Mutations in a nanobody designed against ribosomal protein bL21

The target is bL21, a protein of the large subunit of the bacterial ribosome.

Target sequence: MVYAVVRAGGRQEKVEVGTIVTMDRVKDGENGTIELAAVLLVDGDKITSDAKSLSKVTVTATVLEDLRGPKIVIQKFKNKTGYKKRQGHRQELTRVKIIGIK

Starting nanobody (VHH) sequence: EVQLLESGGGEVQPGGSLRLSCAASGFTVSSYAMSWYRQAPGKQREWVSHISKRGYTFYAESVKGRFTISRDNAKNTLYLQMSSLRAEDTAVYYCAREGLSGGRFTSVWGQGTLVTVKP

Predicted structure:
Amino acid sequence: MVYAVVRAGGRQEKVEVGTIVTMDRVKDGENGTIELAAVLLVDGDKITSDAKSLSKVTVTATVLEDLRGPKIVIQKFKNKTGYKKRQGHRQELTRVKIIGIK
Amino acid sequence: EVQLLESGGGEVQPGGSLRLSCAASGFTVSSYAMSWYRQAPGKQREWVSHISKRGYTFYAESVKGRFTISRDNAKNTLYLQMSSLRAEDTAVYYCAREGLSGGRFTSVWGQGTLVTVKP
Repeated sequence: MVYAVVRAGGRQEKVEVGTIVTMDRVKDGENGTIELAAVLLVDGDKITSDAKSLSKVTVTATVLEDLRGPKIVIQKFKNKTGYKKRQGHRQELTRVKIIGIK
Repeated sequence: EVQLLESGGGEVQPGGSLRLSCAASGFTVSSYAMSWYRQAPGKQREWVSHISKRGYTFYAESVKGRFTISRDNAKNTLYLQMSSLRAEDTAVYYCAREGLSGGRFTSVWGQGTLVTVKP
């Protein structure tokens, strides 16, 4: 079984073909795919962890959905004027499916 | 209610062909990403093929060049055309809808159709 550890936005995720990953919003390319950087590749008994070899590894995913994360409230204070501001915010996310590791 | 019903499975000789169908009700197949999975006895379910909402198609390496996923929006049906079948393709094949439902990501599965490739 082939699997990789990839960077999905600011996180690392263990993936194999078919894995669904949620990451910061991305736009897919002209062929409907994106590429994720691998930080580890395991192919049966073969393990690839050096940066030079990993730069040749391609982890390909396709976009399933764009979505927004849970609403959070950000509270801001400015200066001694008594200013107070509350903002709602939702993280913009994309769910992807891994379709290839090679 | 959302339902998926696979059909078209059966016994076939190595090198043979089959077309699997997945009839959908309760939703429109072109509005969701759709996949085929398979599960051989004693093995974990594995992804086989995927068609995105925009119509891009993707295949597991083990079936690339032999299987073709497609959909017929008029019949609301997903297809998997299988050719050059091999013994290792023997499995129960499942159709799945992948995407958000009610704000949560869920996969909806059919009950499967058996494909047996006899040596």

The site comprises target strand residues G18, I20, G32, T33, T62 to L67, R95, K97 and I99, with loop residues V17 and D28 to N31. Numbering is sequential along each chain and follows no antibody scheme. Residues below belong to the binder unless marked as the target's. All structures and binding effects here are computed, not measured. Each trial mutates the best design so far, called the incumbent, and is compared with it.

Trial 1 makes A33K/L100I, placing a long cation in CDR1 and a β-branched side chain in CDR3. The starting design has no reliable pose, so neither original residue has assignable contacts. Predicted binding is reduced. The variant cannot be placed reliably either, which leaves the loss unexplained, and the start remains the incumbent.

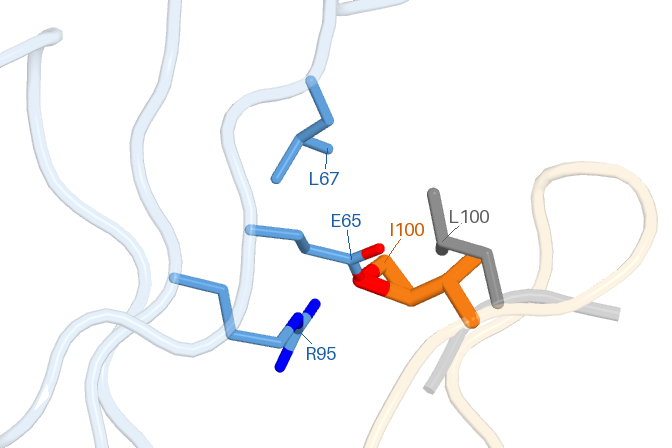
L100I, with the old side chain in gray, the new one in orange and target E65, L67 and R95 in blue. Throughout, dashed lines are the polar contacts of just the one model drawn; some don't hold up in repeat predictions, and the text doesn't count them.

Trial 2 makes S52N in CDR2, replacing a short hydroxyl side chain, whose contacts are likewise undefined, with an amide. The predicted effect is positive, and the mutation is carried forward. The binder now has a defined pose, in which N52 hydrogen-bonds to target T62 and the backbone of target N31. The amide probably bridges two partners that serine is too short to span.

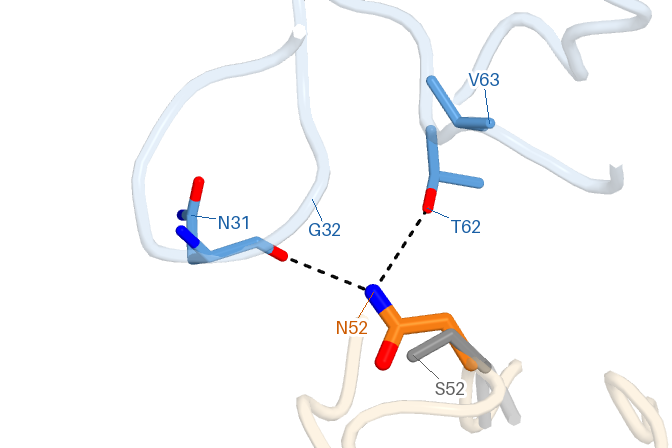
S52N beside target N31, G32, T62 and V63.

Trial 3 tests S35Y/F105Q. S35 in CDR1 grazes target K97, while F105 in CDR3 lies against target I20, L64, E65 and R95. Predicted binding is greatly reduced, and the pose becomes uncertain. Tyrosine may crowd the lysine and glutamine may cover the nonpolar surface poorly, but this trial does not separate the two.

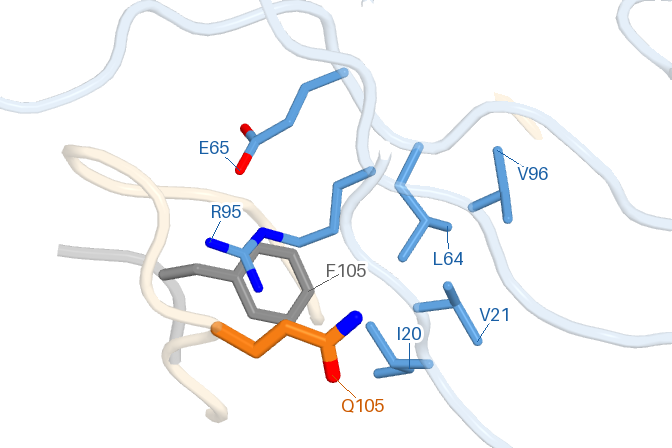
F105Q laid onto the incumbent's pose, with target I20, V21, L64, E65, R95 and V96.

Trial 4 introduces N52I/Y56Q in CDR2, where N52 bridges target N31 and T62 and Y56 rests on target N31. The variant is inferior by the score and has no dependable pose. Isoleucine cannot make side-chain hydrogen bonds and glutamine lacks tyrosine's flat face, so either could loosen the hold on the target loop.

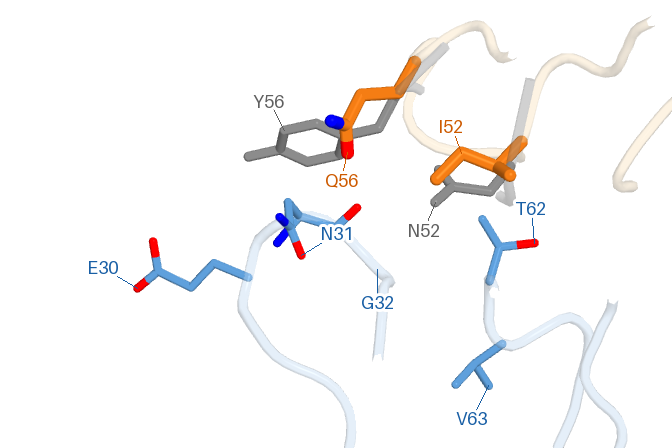
N52I/Y56Q near target E30, N31, G32, T62 and V63.

Trial 5 makes H50Q/F58L, also in CDR2. H50 contacts target T62, and F58 covers target T33, T62 and I99. The variant is predicted to bind much more weakly, and its position on the target is unresolved. Both mutations remove a ring from beside target T62, plausibly leaving that strand surface less well covered.

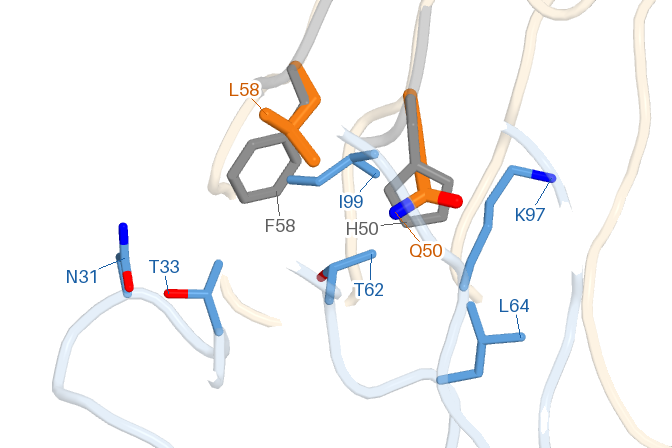
H50Q/F58L superimposed on the incumbent's pose, with target T33, T62, K97 and I99.

Trial 6 applies E98R/L100F in CDR3. E98 forms a salt bridge with target K97, and L100 lies against target E65 and makes a backbone hydrogen bond to it. The predicted effect is strongly negative, with no reliable pose. Reversing the charge opposite the lysine is a likely cause, although the bulkier phenylalanine may contribute.

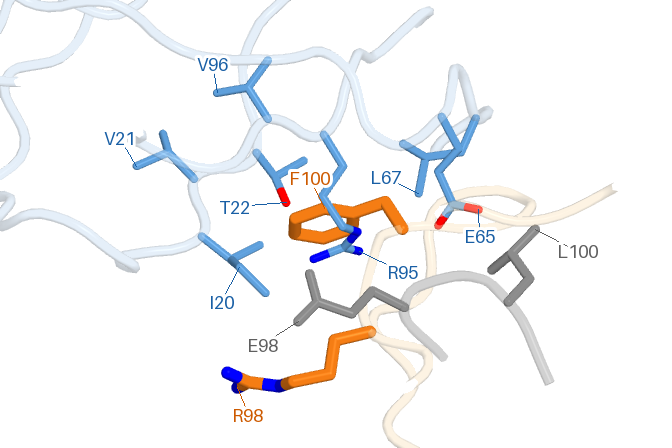
E98R/L100F laid onto the incumbent's pose, with target I20, E65, L67 and R95.

Trial 7 tests N52D/K53Q. N52 hydrogen-bonds to target N31 and T62, and K53 makes only marginal contact with target L64 and E65. This variant is expected to be a much weaker binder, and it cannot be placed with confidence. Aspartate keeps asparagine's shape but loses its hydrogen-bond donor. Both mutations also make CDR2 more negative, which may be unfavorable near the target's acidic residues.

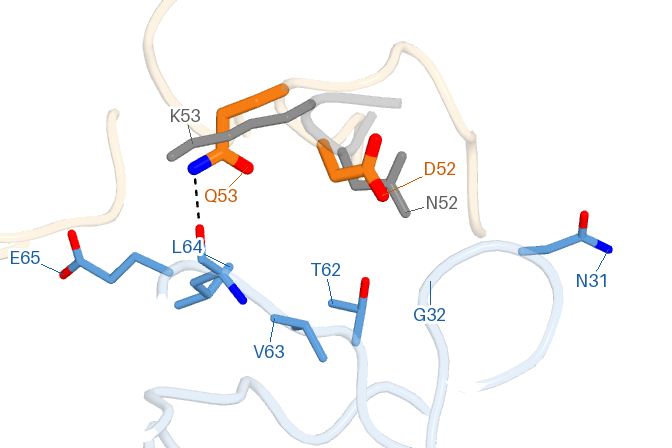
N52D/K53Q beside target N31, T62, L64 and E65.

Trial 8 makes R104E/T106E at two CDR3 positions that have no persistent contact with the target. Predicted binding is greatly improved, and both mutations enter the incumbent. Neither glutamate gains a persistent contact, so direct interactions do not explain the result. Longer-range attraction to a target that is basic overall is one possibility, and a change in CDR3 conformation is another. Neither mutation can be credited alone.

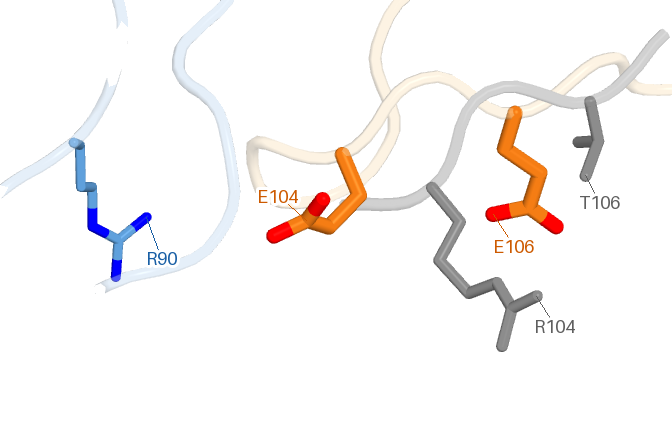
R104E/T106E shown with target R90.

Trial 9 introduces Y32H/L100R. Y32 in CDR1 brushes target E65, and L100 rests against the same residue. The variant is predicted to bind more weakly. H32 has no lasting contact, while R100 lies along target E65 and L67 and makes a backbone hydrogen bond to the former. Elsewhere, target E65 loses its salt bridge with K53 and its contact with F105, so the local gains appear to come at the expense of neighboring interactions.

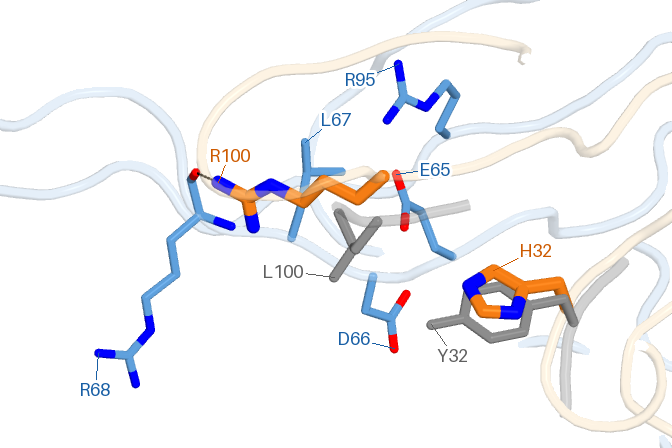
Y32H/L100R near target E65, D66, L67, R68 and R95.

Trial 10 combines F58W/F105Q. F58 sits on target T33, T62 and I99, and F105 now sits on target L64, E65 and R95. The result is far inferior by the score, and no pose can be trusted. The larger indole may fit poorly, but removal of the ring at 105 could be sufficient, so the trial says little about tryptophan at 58.

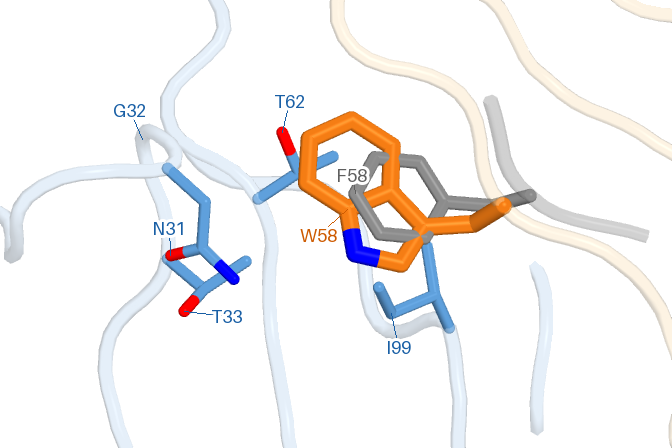
F58W beside target N31, G32, T33, T62 and I99.

Trial 11 makes Y56W/E104D. Y56 leans on target N31, and E104 has no regular partner. The predicted effect is negative. W56 still meets target N31 and D104 remains free, but W47 loses contact with target G18 and R54 with target G32. Since net charge is the same, a shift in fit from the larger ring or the shorter acid is the more plausible cause.

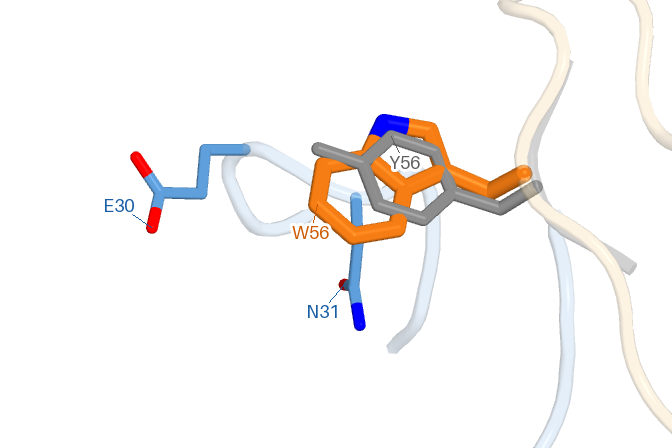
Y56W beside target E30 and N31.

Trial 12 tests F105Y alone, adding a hydroxyl to the ring that contacts target L64, E65 and R95. Predicted binding is sharply reduced. Y105 keeps target R95 but meets target I20 in place of the other two. Contacts also disappear between W47 and target G18, H50 and target K97, and E98 and target L64. The hydroxyl apparently cannot be accommodated without moving the ring and disturbing the wider interface.

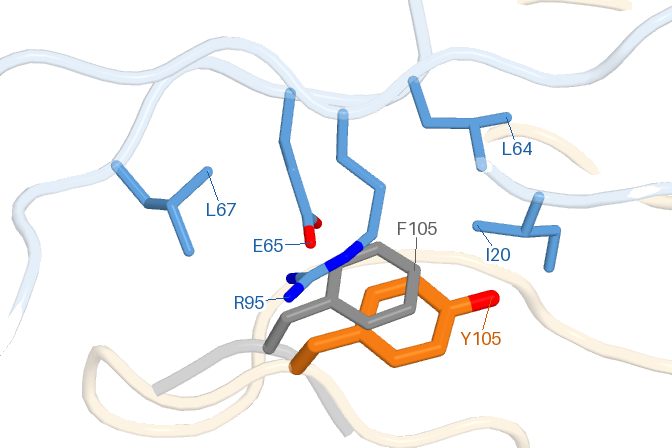
F105Y among target I20, L64, E65, L67 and R95.

Trial 13 makes F105Q alone, putting a flexible amide where the ring meets target L64, E65 and R95. The variant is predicted to bind far more weakly and has no settled pose. This mutation could therefore account for the losses in trials 3 and 10, though its partners there are not shown to be harmless. The target leucine and the aliphatic stems of its charged neighbors seem to need a nonpolar cover.

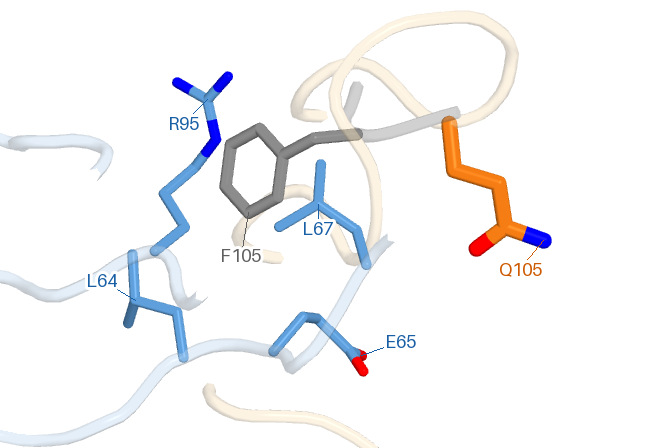
F105Q superimposed on the incumbent's pose, with target L64, E65, L67 and R95.

Trial 14 applies G99R/F105L. G99 lightly touches target E65, part of the patch that F105 covers. The predicted effect is strongly negative, and the binding geometry becomes uncertain. Leucine is nonpolar but may not replace a flat ring, while arginine may crowd the interface or restrict a backbone shape that glycine allows.

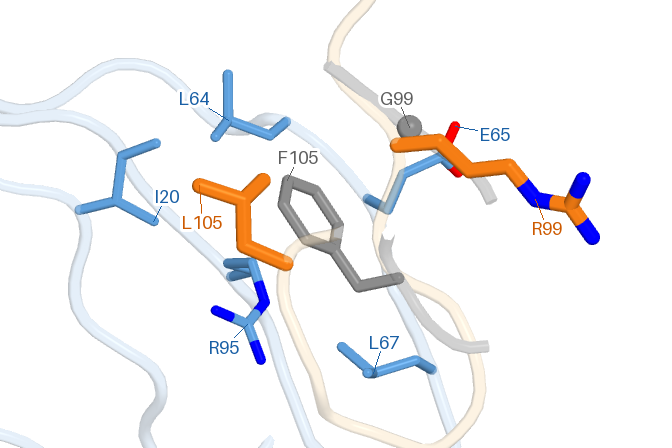
G99R/F105L laid onto the incumbent's pose, with target I20, L64, E65, L67 and R95.

Trial 15 introduces R54L/E98D. R54 in CDR2 forms a salt bridge with target D28, hydrogen-bonds to the backbone of target G29 and E30, and rests on target G32. E98 contacts target L64 and pairs with target K97. The variant is expected to be a far weaker binder. D98 keeps both interactions, whereas L54 only skims target E30, N31 and G32. N52 also loses its bond to target T62, and K53 and F105 lose their interactions with target E65. The pattern suggests that arginine anchors the target loop, although a cost from the shorter acid is not excluded.

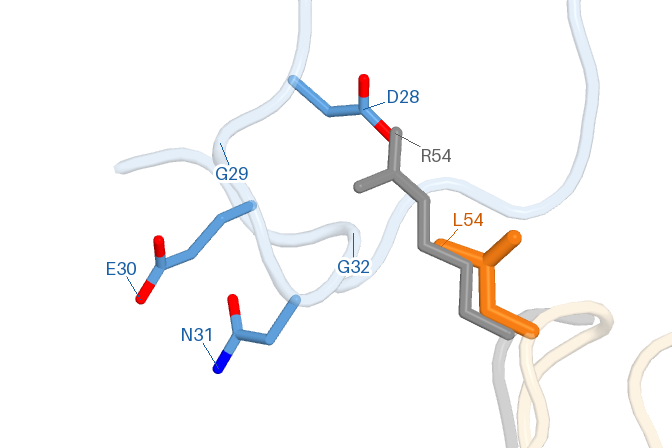
R54L beside target D28, G29, E30, N31 and G32.

Trial 16 tests H50F/R54F. H50 lies against target T62 and K97, and R54 engages the target stretch from D28 to G32. Predicted binding is again greatly reduced, this time without a credible pose. Phenylalanine supplies neither the charge nor the hydrogen bonds of R54, and at 50 it may put too much nonpolar bulk beside the lysine.

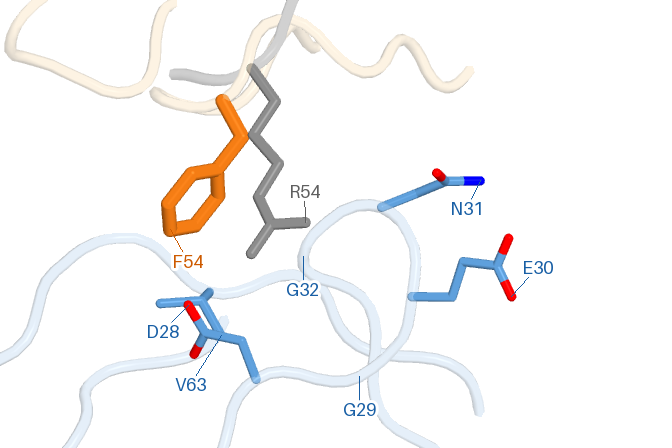
R54F near target D28 to G32 and V63.

Trial 17 makes S31T/H50S. S31 in CDR1 has no sustained target contact, while H50 touches target T62 and K97. The variant is predicted to bind more tightly and becomes the incumbent. T31 also lacks a sustained contact, but S50 hydrogen-bonds to target K97, and S35 now does so too. The smaller side chain probably lets the lysine settle among hydroxyl groups, although H50S is not tested separately from S31T.

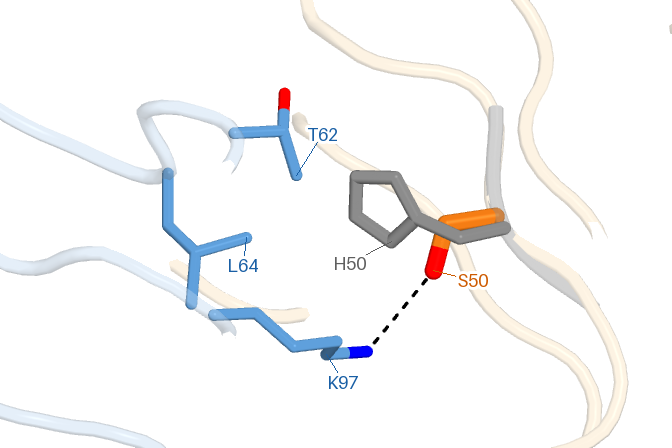
H50S beside target T62, L64 and K97.

Trial 18 applies S35F/S50D to the two serines that hydrogen-bond to target K97. The variant is far inferior by the score, and its pose is undetermined. Aspartate could in principle pair with the lysine, but phenylalanine removes a hydroxyl and may block the space. Burying another acid alongside E98 could also be costly.

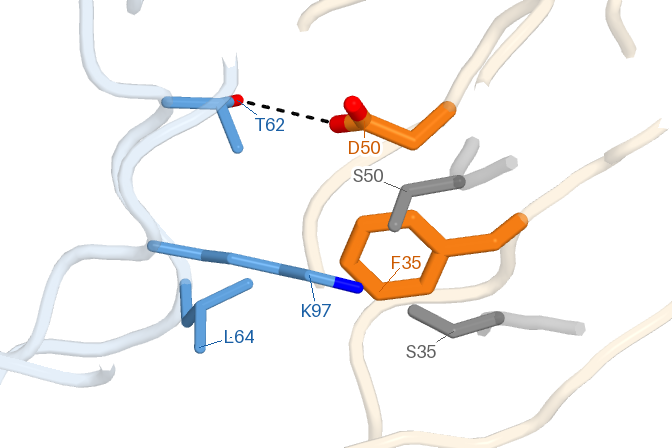
S35F/S50D beside target T62, L64 and K97.

The best design is that of trial 17, which carries S31T/H50S/S52N/R104E/T106E. It is far superior to the start by the score, and its interface is predicted with confidence.

Final sequence: EVQLLESGGGEVQPGGSLRLSCAASGFTVSTYAMSWYRQAPGKQREWVSSINKRGYTFYAESVKGRFTISRDNAKNTLYLQMSSLRAEDTAVYYCAREGLSGGEFESVWGQGTLVTVKP

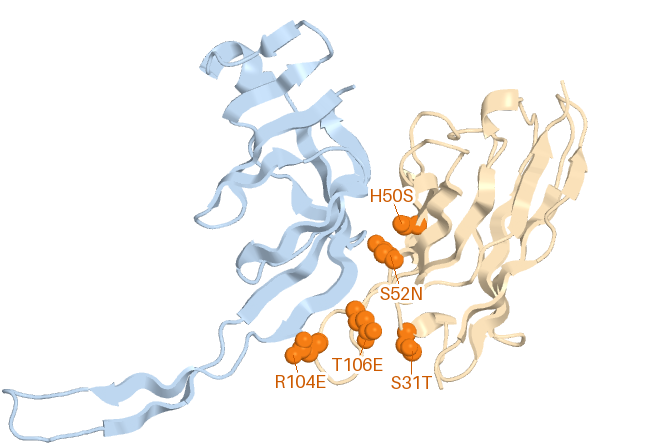
The whole final complex, with the target in pale blue, the binder in pale orange and the side chains that differ from the start as orange spheres.

The predictions favor a binder that engages three parts of this site. At the target loop, they favor hydrogen-bond donors: N52 bridging target N31 and T62, and R54 reaching target D28 and the adjacent backbone, with Y56 resting on target N31. Around target K97, they favor the acid E98 and small hydroxyl side chains at 35 and 50, joined in the model by framework Y37 and W47. On the strands, they favor phenylalanine at 105 against target L64, E65 and R95. F58 covers target T33, T62 and I99, A33 meets target L64, L100 meets target E65 and L67, and K53 pairs with target E65. Glutamates at 104 and 106 are favored together despite making no lasting contact.

The predictions disfavor tyrosine or glutamine at 105. They also disfavor variants that remove the donors at 52 or 54, reverse the charge at 98, or place bulky rings beside target K97. Only the preferences for N52 over serine and for F105 over tyrosine and glutamine rest on single mutations; the others are inferred from paired mutations and modelled contacts.